The target was a GatB/YqeY domain-containing protein. Its binding site was largely helical and combined numerous basic side chains with several methionines.

Target sequence: MIIETIKATRLQARKDRNNAVASVLGVIMGELDRRQKHDDESCIKVISSAIDNNKLALEHAQGDHVDILNAENAVLESLLPAKISDSELDTFVSNFVLETGADSMRDMGKLMGALKATGKVFDGGKASALFKLAIGM

Starting design, a 63-residue minibinder with three helices: SREEEDQATAAFIVELYKKAERKGNTVMMEEIRAEMEQYGFREPFQHQLRKADAEDARIARRQ

The predicted pose of the binder on its target:
Amino acid sequence: MIIETIKATRLQARKDRNNAVASVLGVIMGELDRRQKHDDESCIKVISSAIDNNKLALEHAQGDHVDILNAENAVLESLLPAKISDSELDTFVSNFVLETGADSMRDMGKLMGALKATGKVFDGGKASALFKLAIGM
Amino acid sequence: SREEEDQATAAFIVELYKKAERKGNTVMMEEIRAEMEQYGFREPFQHQLRKADAEDARIARRQ
Repeated sequence: MIIETIKATRLQARKDRNNAVASVLGVIMGELDRRQKHDDESCIKVISSAIDNNKLALEHAQGDHVDILNAENAVLESLLPAKISDSELDTFVSNFVLETGADSMRDMGKLMGALKATGKVFDGGKASALFKLAIGM
Repeated sequence: SREEEDQATAAFIVELYKKAERKGNTVMMEEIRAEMEQYGFREPFQHQLRKADAEDARIARRQ
């Protein structure tokens, strides 16, 4: 599903002569092809990684490069499913710990599985940090 | 099983490690290794890291 939206969006960007969008989606498709994985989870991972890299580049970007990176991120974010907010993530992790009795690093994999099952984008590093705090690590 | 749970946790931690590696964040990589040692996850972490490195090598050969 996401892969078909990527393809359609890239085709439209080429028709519109939007070189920044067409180029970034070409990079996304190339990475998915190299991995030989085109499922929604893989699309989310590759798209999210590209957004993060652009955010880091924006810290030092100047002139038209700022506009290019922002335009890239606007389209990349539009391709992602809904993101779990920081407050929703805190609640999810707290409820997971309370409901399951999680008390060790061993349980982190179960938390990540439950988060992935929502079908939503989430910050795995923040989820890990919140989990460690919730179990007293 | 307990081993399966350890491997699942380690697989997730290796994802964070590989992200840090791609960004050149060696401080984060060292912190992750130290944490895995501290909590007794050295073996499942190394196993999952070897798998991730093997997969990266496979992908690189396709280029």

All structures and binding outcomes below were computed, and experiments might give different answers. Each round was compared with the baseline, meaning the best design up to that point.

Round 1 combined K23I in helix 1 with I59Y in helix 3. Binder K23 had grazed target D52, while I59 had rested against target R34 and R35. Together, the replacements left predicted binding about the same and were not kept. I23 reached target L56 and Y59 added target E31, but binder R58 lost its hydrogen bond to target Q36, so gains and losses may have cancelled.

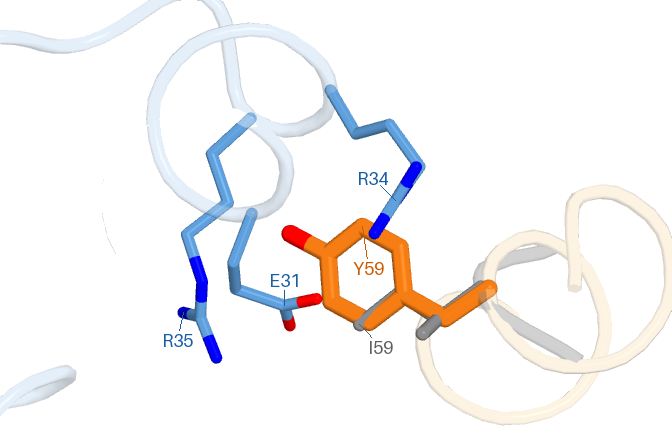
I59Y near target E31, R34 and R35, with the old binder overlaid on the new pose (old side chain gray, new one orange, target residues blue). Throughout, dashed lines are the polar contacts of just the one model drawn; the description keeps to bonds found in a majority of the models.

Round 2 tested R2L in helix 1, where the arginine had lain against target R106 despite their shared positive charge. In this variant, modelled binding was weaker than in the baseline. Leucine scarcely reached R106, suggesting that contact from the long arginine side chain outweighed any repulsion.

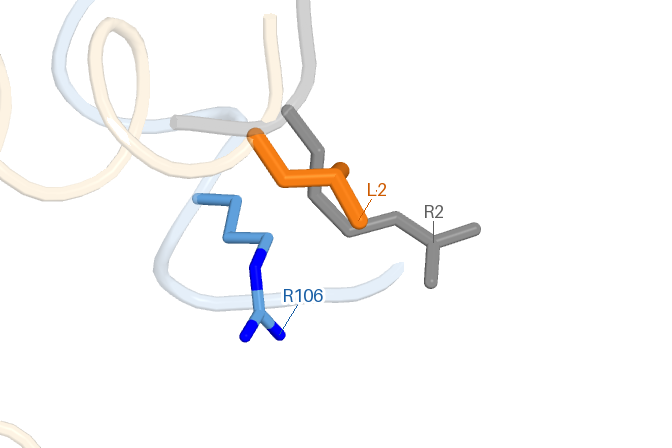
R2L beside target R106.

Round 3 introduced F12I in helix 1, where the phenylalanine had contacted target M108, M112, G124 and S128. Incorporating it sharply reduced predicted affinity. No reliable binding arrangement emerged. Isoleucine branches at its beta carbon, next to the backbone, and may have fitted poorly where the helix approached the target.

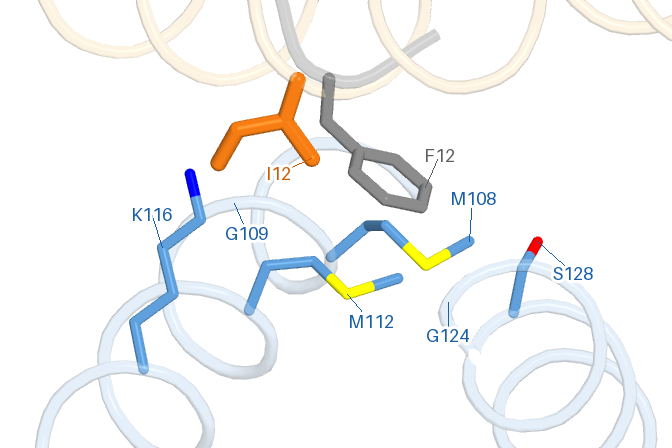
F12I among target M108, M112, G124 and S128.

Round 4 made the helix 3 replacement F41D, at a ring that had leaned on target M105 and R106. With aspartate there, the complex was predicted to be much less stable. The binder could not be placed with confidence. Although aspartate could in principle pair with R106, it probably could not substitute for a broad nonpolar surface.

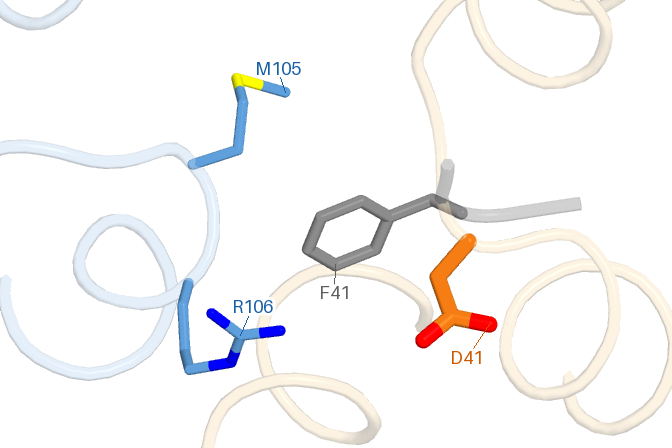
F41D near target M105 and R106, overlaid on the baseline pose.

Round 5 examined E35Y in helix 2, where glutamate had formed a salt bridge with target K132. The replacement greatly worsened computed binding. The pose was uncertain, but a plausible cause was the loss of the charge pair, which neutral tyrosine could not supply.

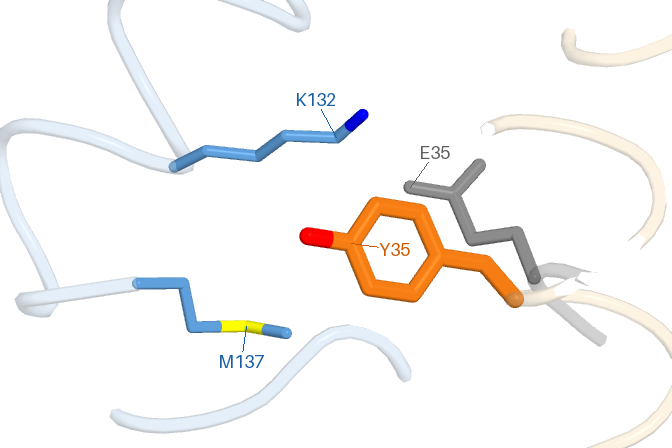
E35Y near target K132 and M137.

Round 6 paired D6L with F12M in helix 1. Binder D6 had made a salt bridge with target R106, and F12 had occupied the patch around target M108 and M112. In this variant, predicted binding was far weaker than in the baseline. No dependable pose was found. Removing the acid may have mattered, but its effect could not be separated from that of the methionine.

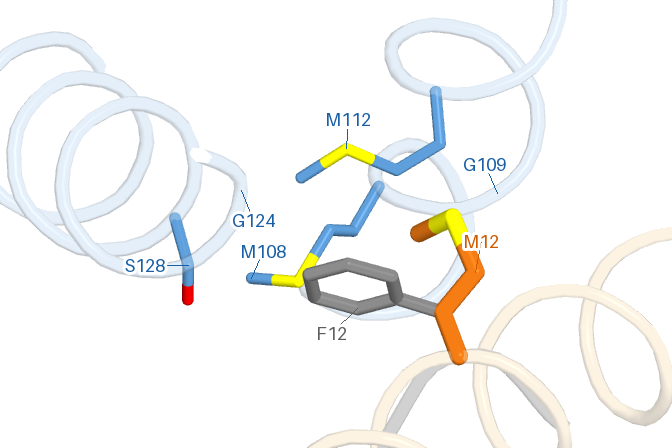
F12M among target M108, M112, G124 and S128, overlaid on the baseline pose.

Round 7 tested F12V, again replacing the ring that met target M108, M112, G124 and S128. Incorporating valine lowered expected affinity severely and left the binder's placement unresolved. Valine shares isoleucine's beta branch and is a relatively poor helix former, so shape near the backbone was a possible cause.

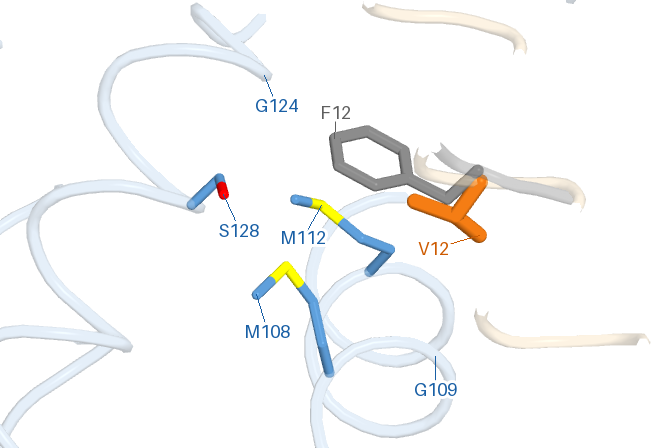
F12V among target M108, M112, G124 and S128.

Round 8 introduced M36R in helix 2, at a methionine that had only brushed target M105. Once the binder acquired this arginine, the modelled complex was far less stable and had no well-defined geometry. So marginal a contact did not explain the loss, although the charge might have disturbed the binder's own packing.

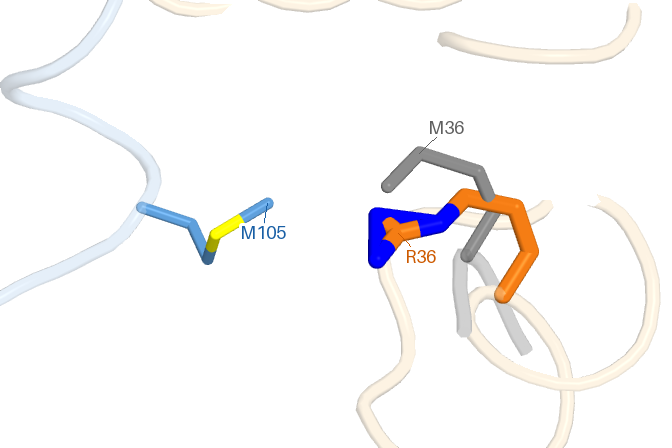
M36R near target M105, overlaid on the baseline pose.

Round 9 examined D6W, at the helix 1 aspartate that had paired with target R106. This replacement made predicted binding much worse, and no trustworthy pose remained. Tryptophan removed the negative charge and added considerable bulk, either of which could have disrupted the fit around R106.

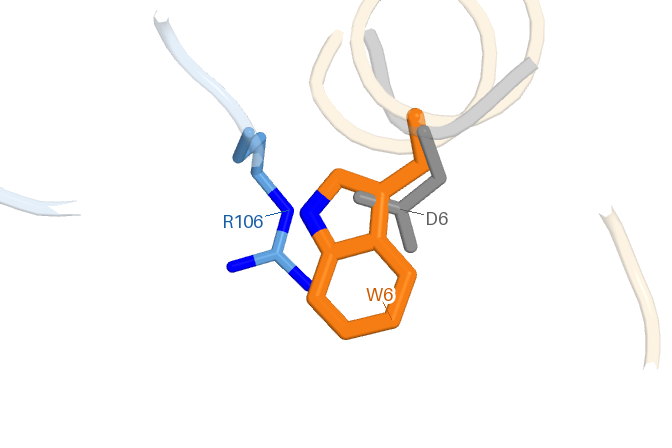
D6W beside target R106, overlaid on the baseline pose.

Round 10 combined T9F and F12Q in helix 1. Binder T9 had touched target M105 and hydrogen-bonded to the backbone of M105, R106 and G109, while F12 had met target M108 and M112 a turn away. In the double variant, computed binding was far weaker than in the baseline. Its contacts could not be assigned. Phenylalanine lacked threonine's hydroxyl and glutamine brought a polar group to the methionines, so either may have contributed.

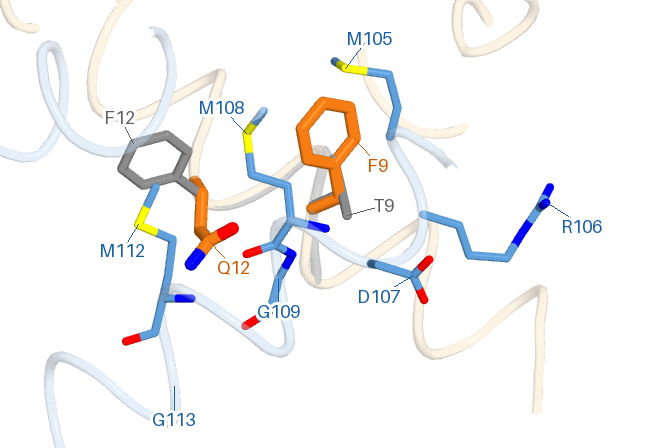
T9F and F12Q near target M105, R106, G109 and M112, overlaid on the baseline pose.

Round 11 paired F12M with E15R, also in helix 1. Binder F12 had covered the methionine patch, and E15 had formed salt bridges with target K45 and K116. Incorporating both cut predicted affinity steeply, with no credible pose. Arginine facing these lysines was probably unfavorable, although F12M again could not be excluded as a cause.

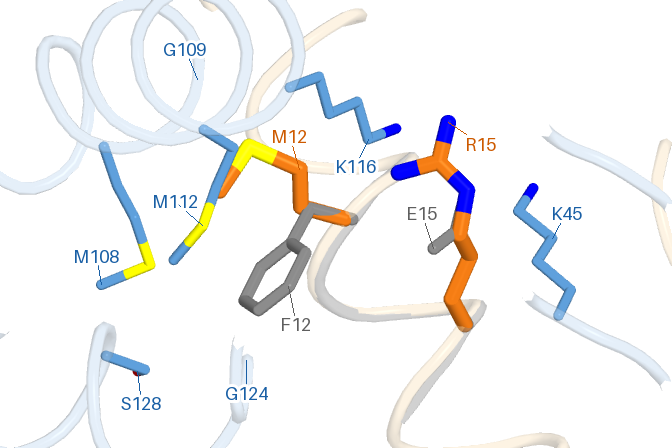
F12M and E15R near target K45, M108, M112 and K116, overlaid on the baseline pose.

Round 12 joined E35Q in helix 2 to R62T in the C-terminal loop. Binder E35 had paired with target K132, and R62 had lain against target Q36. With both in place, the complex was expected to be much less stable. Its arrangement was uncertain. Glutamine preserved glutamate's size without its charge, so the result fitted a need for the salt bridge, but R62T may have shared responsibility.

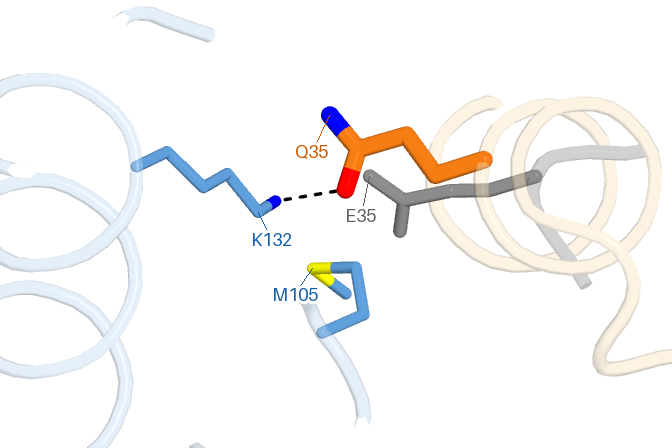
E35Q near target M105 and K132.

Round 13 tested T9L alone, at the threonine that had hydrogen-bonded to the target backbone at M105, R106 and G109. The replacement worsened modelled binding and gave no reliable pose. Like phenylalanine, leucine was larger and had no hydroxyl, suggesting that this close approach suited a small hydrogen-bonding side chain.

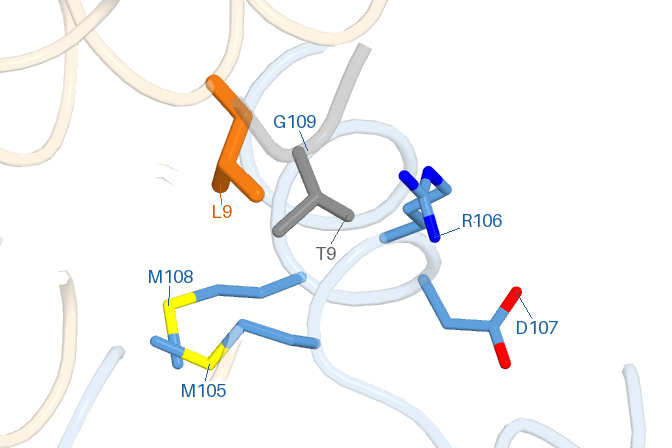
T9L beside target M105 through G109.

Round 14 introduced F12A, at the ring that had contacted target M108, M112, G124 and S128. In this variant, predicted binding was stronger, and it replaced the starting design as the baseline. Alanine retained only the M112 contact, while binder L16 gained contact with target G124. Binder E5 no longer sat near the like-charged target D107, and binder E15 lost its salt bridge to target K45. A small, unbranched, helix-favoring residue may have let helix 1 settle differently. The losses with isoleucine and valine therefore seemed to reflect their shape more than the missing ring.

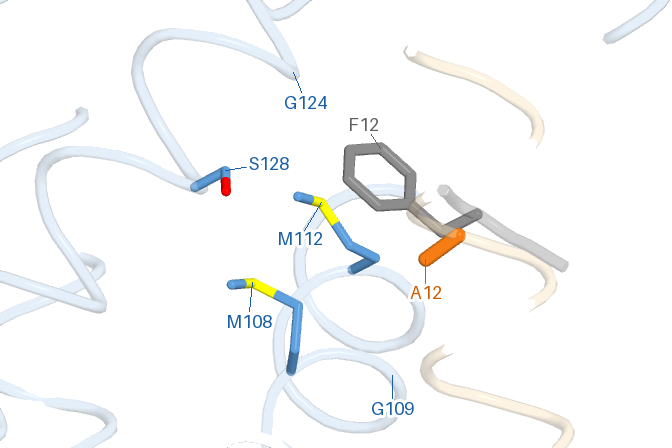
F12A among target M108, M112, G124 and S128.

Round 15 combined E5D in helix 1 with R62N in the terminal loop. Binder E5 had formed a salt bridge with target K110, and R62 had touched target Q36. Incorporating the pair raised predicted affinity, and both were carried forward. The shorter D5 kept the salt bridge and rested against target R106, while N62 contacted target R34 and hydrogen-bonded to its backbone. Removing a positive charge near target arginines may also have helped, but neither replacement could be credited alone.

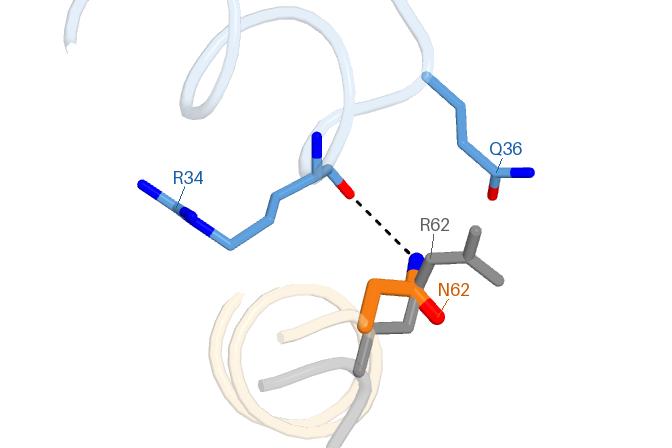
R62N near target R34 and Q36.

Round 16 paired D5T with I59W. Binder D5 had engaged target R106 and K110, and I59 in helix 3 had contacted target R34 and R35. With these replacements, the computed complex was far less stable, and neither was kept. T5 still touched R106 but lacked the salt bridge, and W59 met target E31 instead of the arginines. Binder R58 and N62 lost their hydrogen bonds to the target's R34 to Q36 segment. The lost charge, the bulky indole or both may have been responsible.

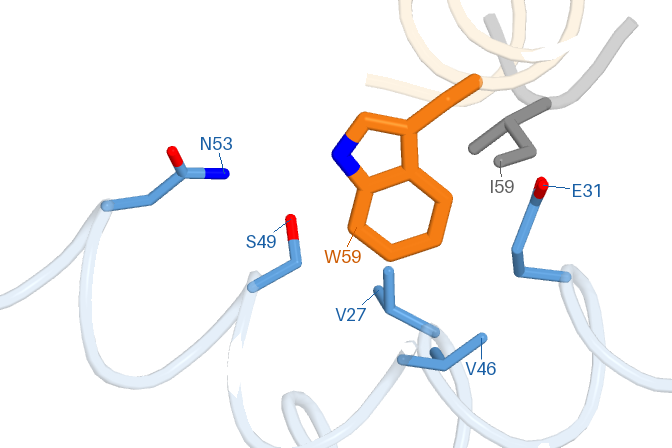
I59W near target V27, E31, V46, S49 and N53, with the old binder overlaid on the new pose.

Round 17 examined E30Q, at a helix 2 position with no persistent target contact. The replacement left predicted binding essentially unchanged and was not retained. Glutamine also made no lasting contact, consistent with a position outside the interface.

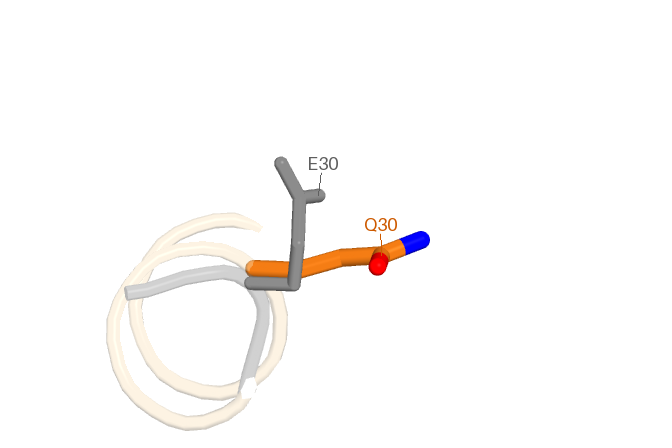
E30Q, with no target residue close enough to show.

Round 18 tested M28R, at another helix 2 residue that had not consistently touched the target. In this variant, modelled binding was stronger, and it became the baseline. The arginine lay near the similarly charged target K132, so the contacts did not account for the gain.

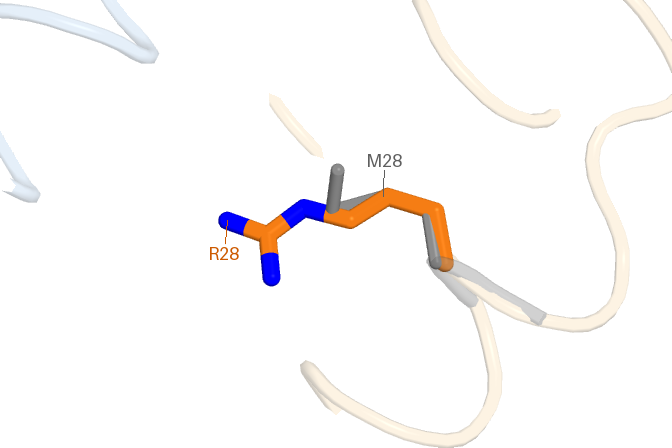
M28R, with no target residue close enough to show.

Round 19 introduced A12I in helix 1, where alanine had touched target M112. With isoleucine there, the complex was predicted to be much less stable, and the baseline stood. The binder adopted a different pose in which I12 met target R14, again suggesting that the original site poorly accommodated a beta-branched residue.

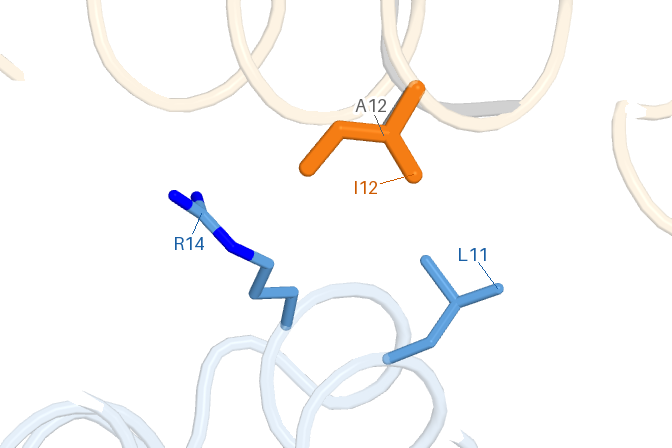
A12I near target L11 and R14, with the old binder overlaid on the new pose.

The best design carried E5D, F12A, M28R and R62N. It was predicted to bind far better than the starting design, and its interface was modelled with confidence.

Final sequence: SREEDDQATAAAIVELYKKAERKGNTVRMEEIRAEMEQYGFREPFQHQLRKADAEDARIARNQ

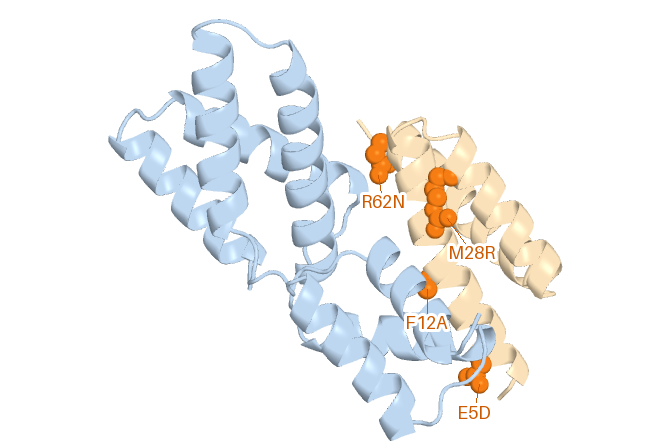
The final complex, with the target pale blue, the binder pale orange and the side chains changed by E5D, F12A, M28R and R62N as orange spheres.

Overall, the predictions favored a binder that met this target's basic residues with acids: D5 at target K110, D6 at R106, E15 at K116 and E35 at K132. The evidence was most direct for D6 and E35, which were each replaced alone. In the middle of helix 1, the preference was for small side chains, with T9 hydrogen-bonding to the target backbone and A12 against target M112. Binder L16, Y39 and F41 supplied the surrounding nonpolar contacts, although only F41, on target M105 and R106, was varied. Near the C terminus, binder I59 lay against target R35, flanked by hydrogen bonds from binder R58 and N62.

The predictions disfavored beta-branched residues at binder position 12, large nonpolar residues at 6 and 9, tyrosine in place of the acid at 35, arginine at 36 and aspartate at 41. Charge matching alone was an incomplete guide, since arginine was preferred to leucine at position 2 and to methionine at position 28 despite nearby positive charges on the target.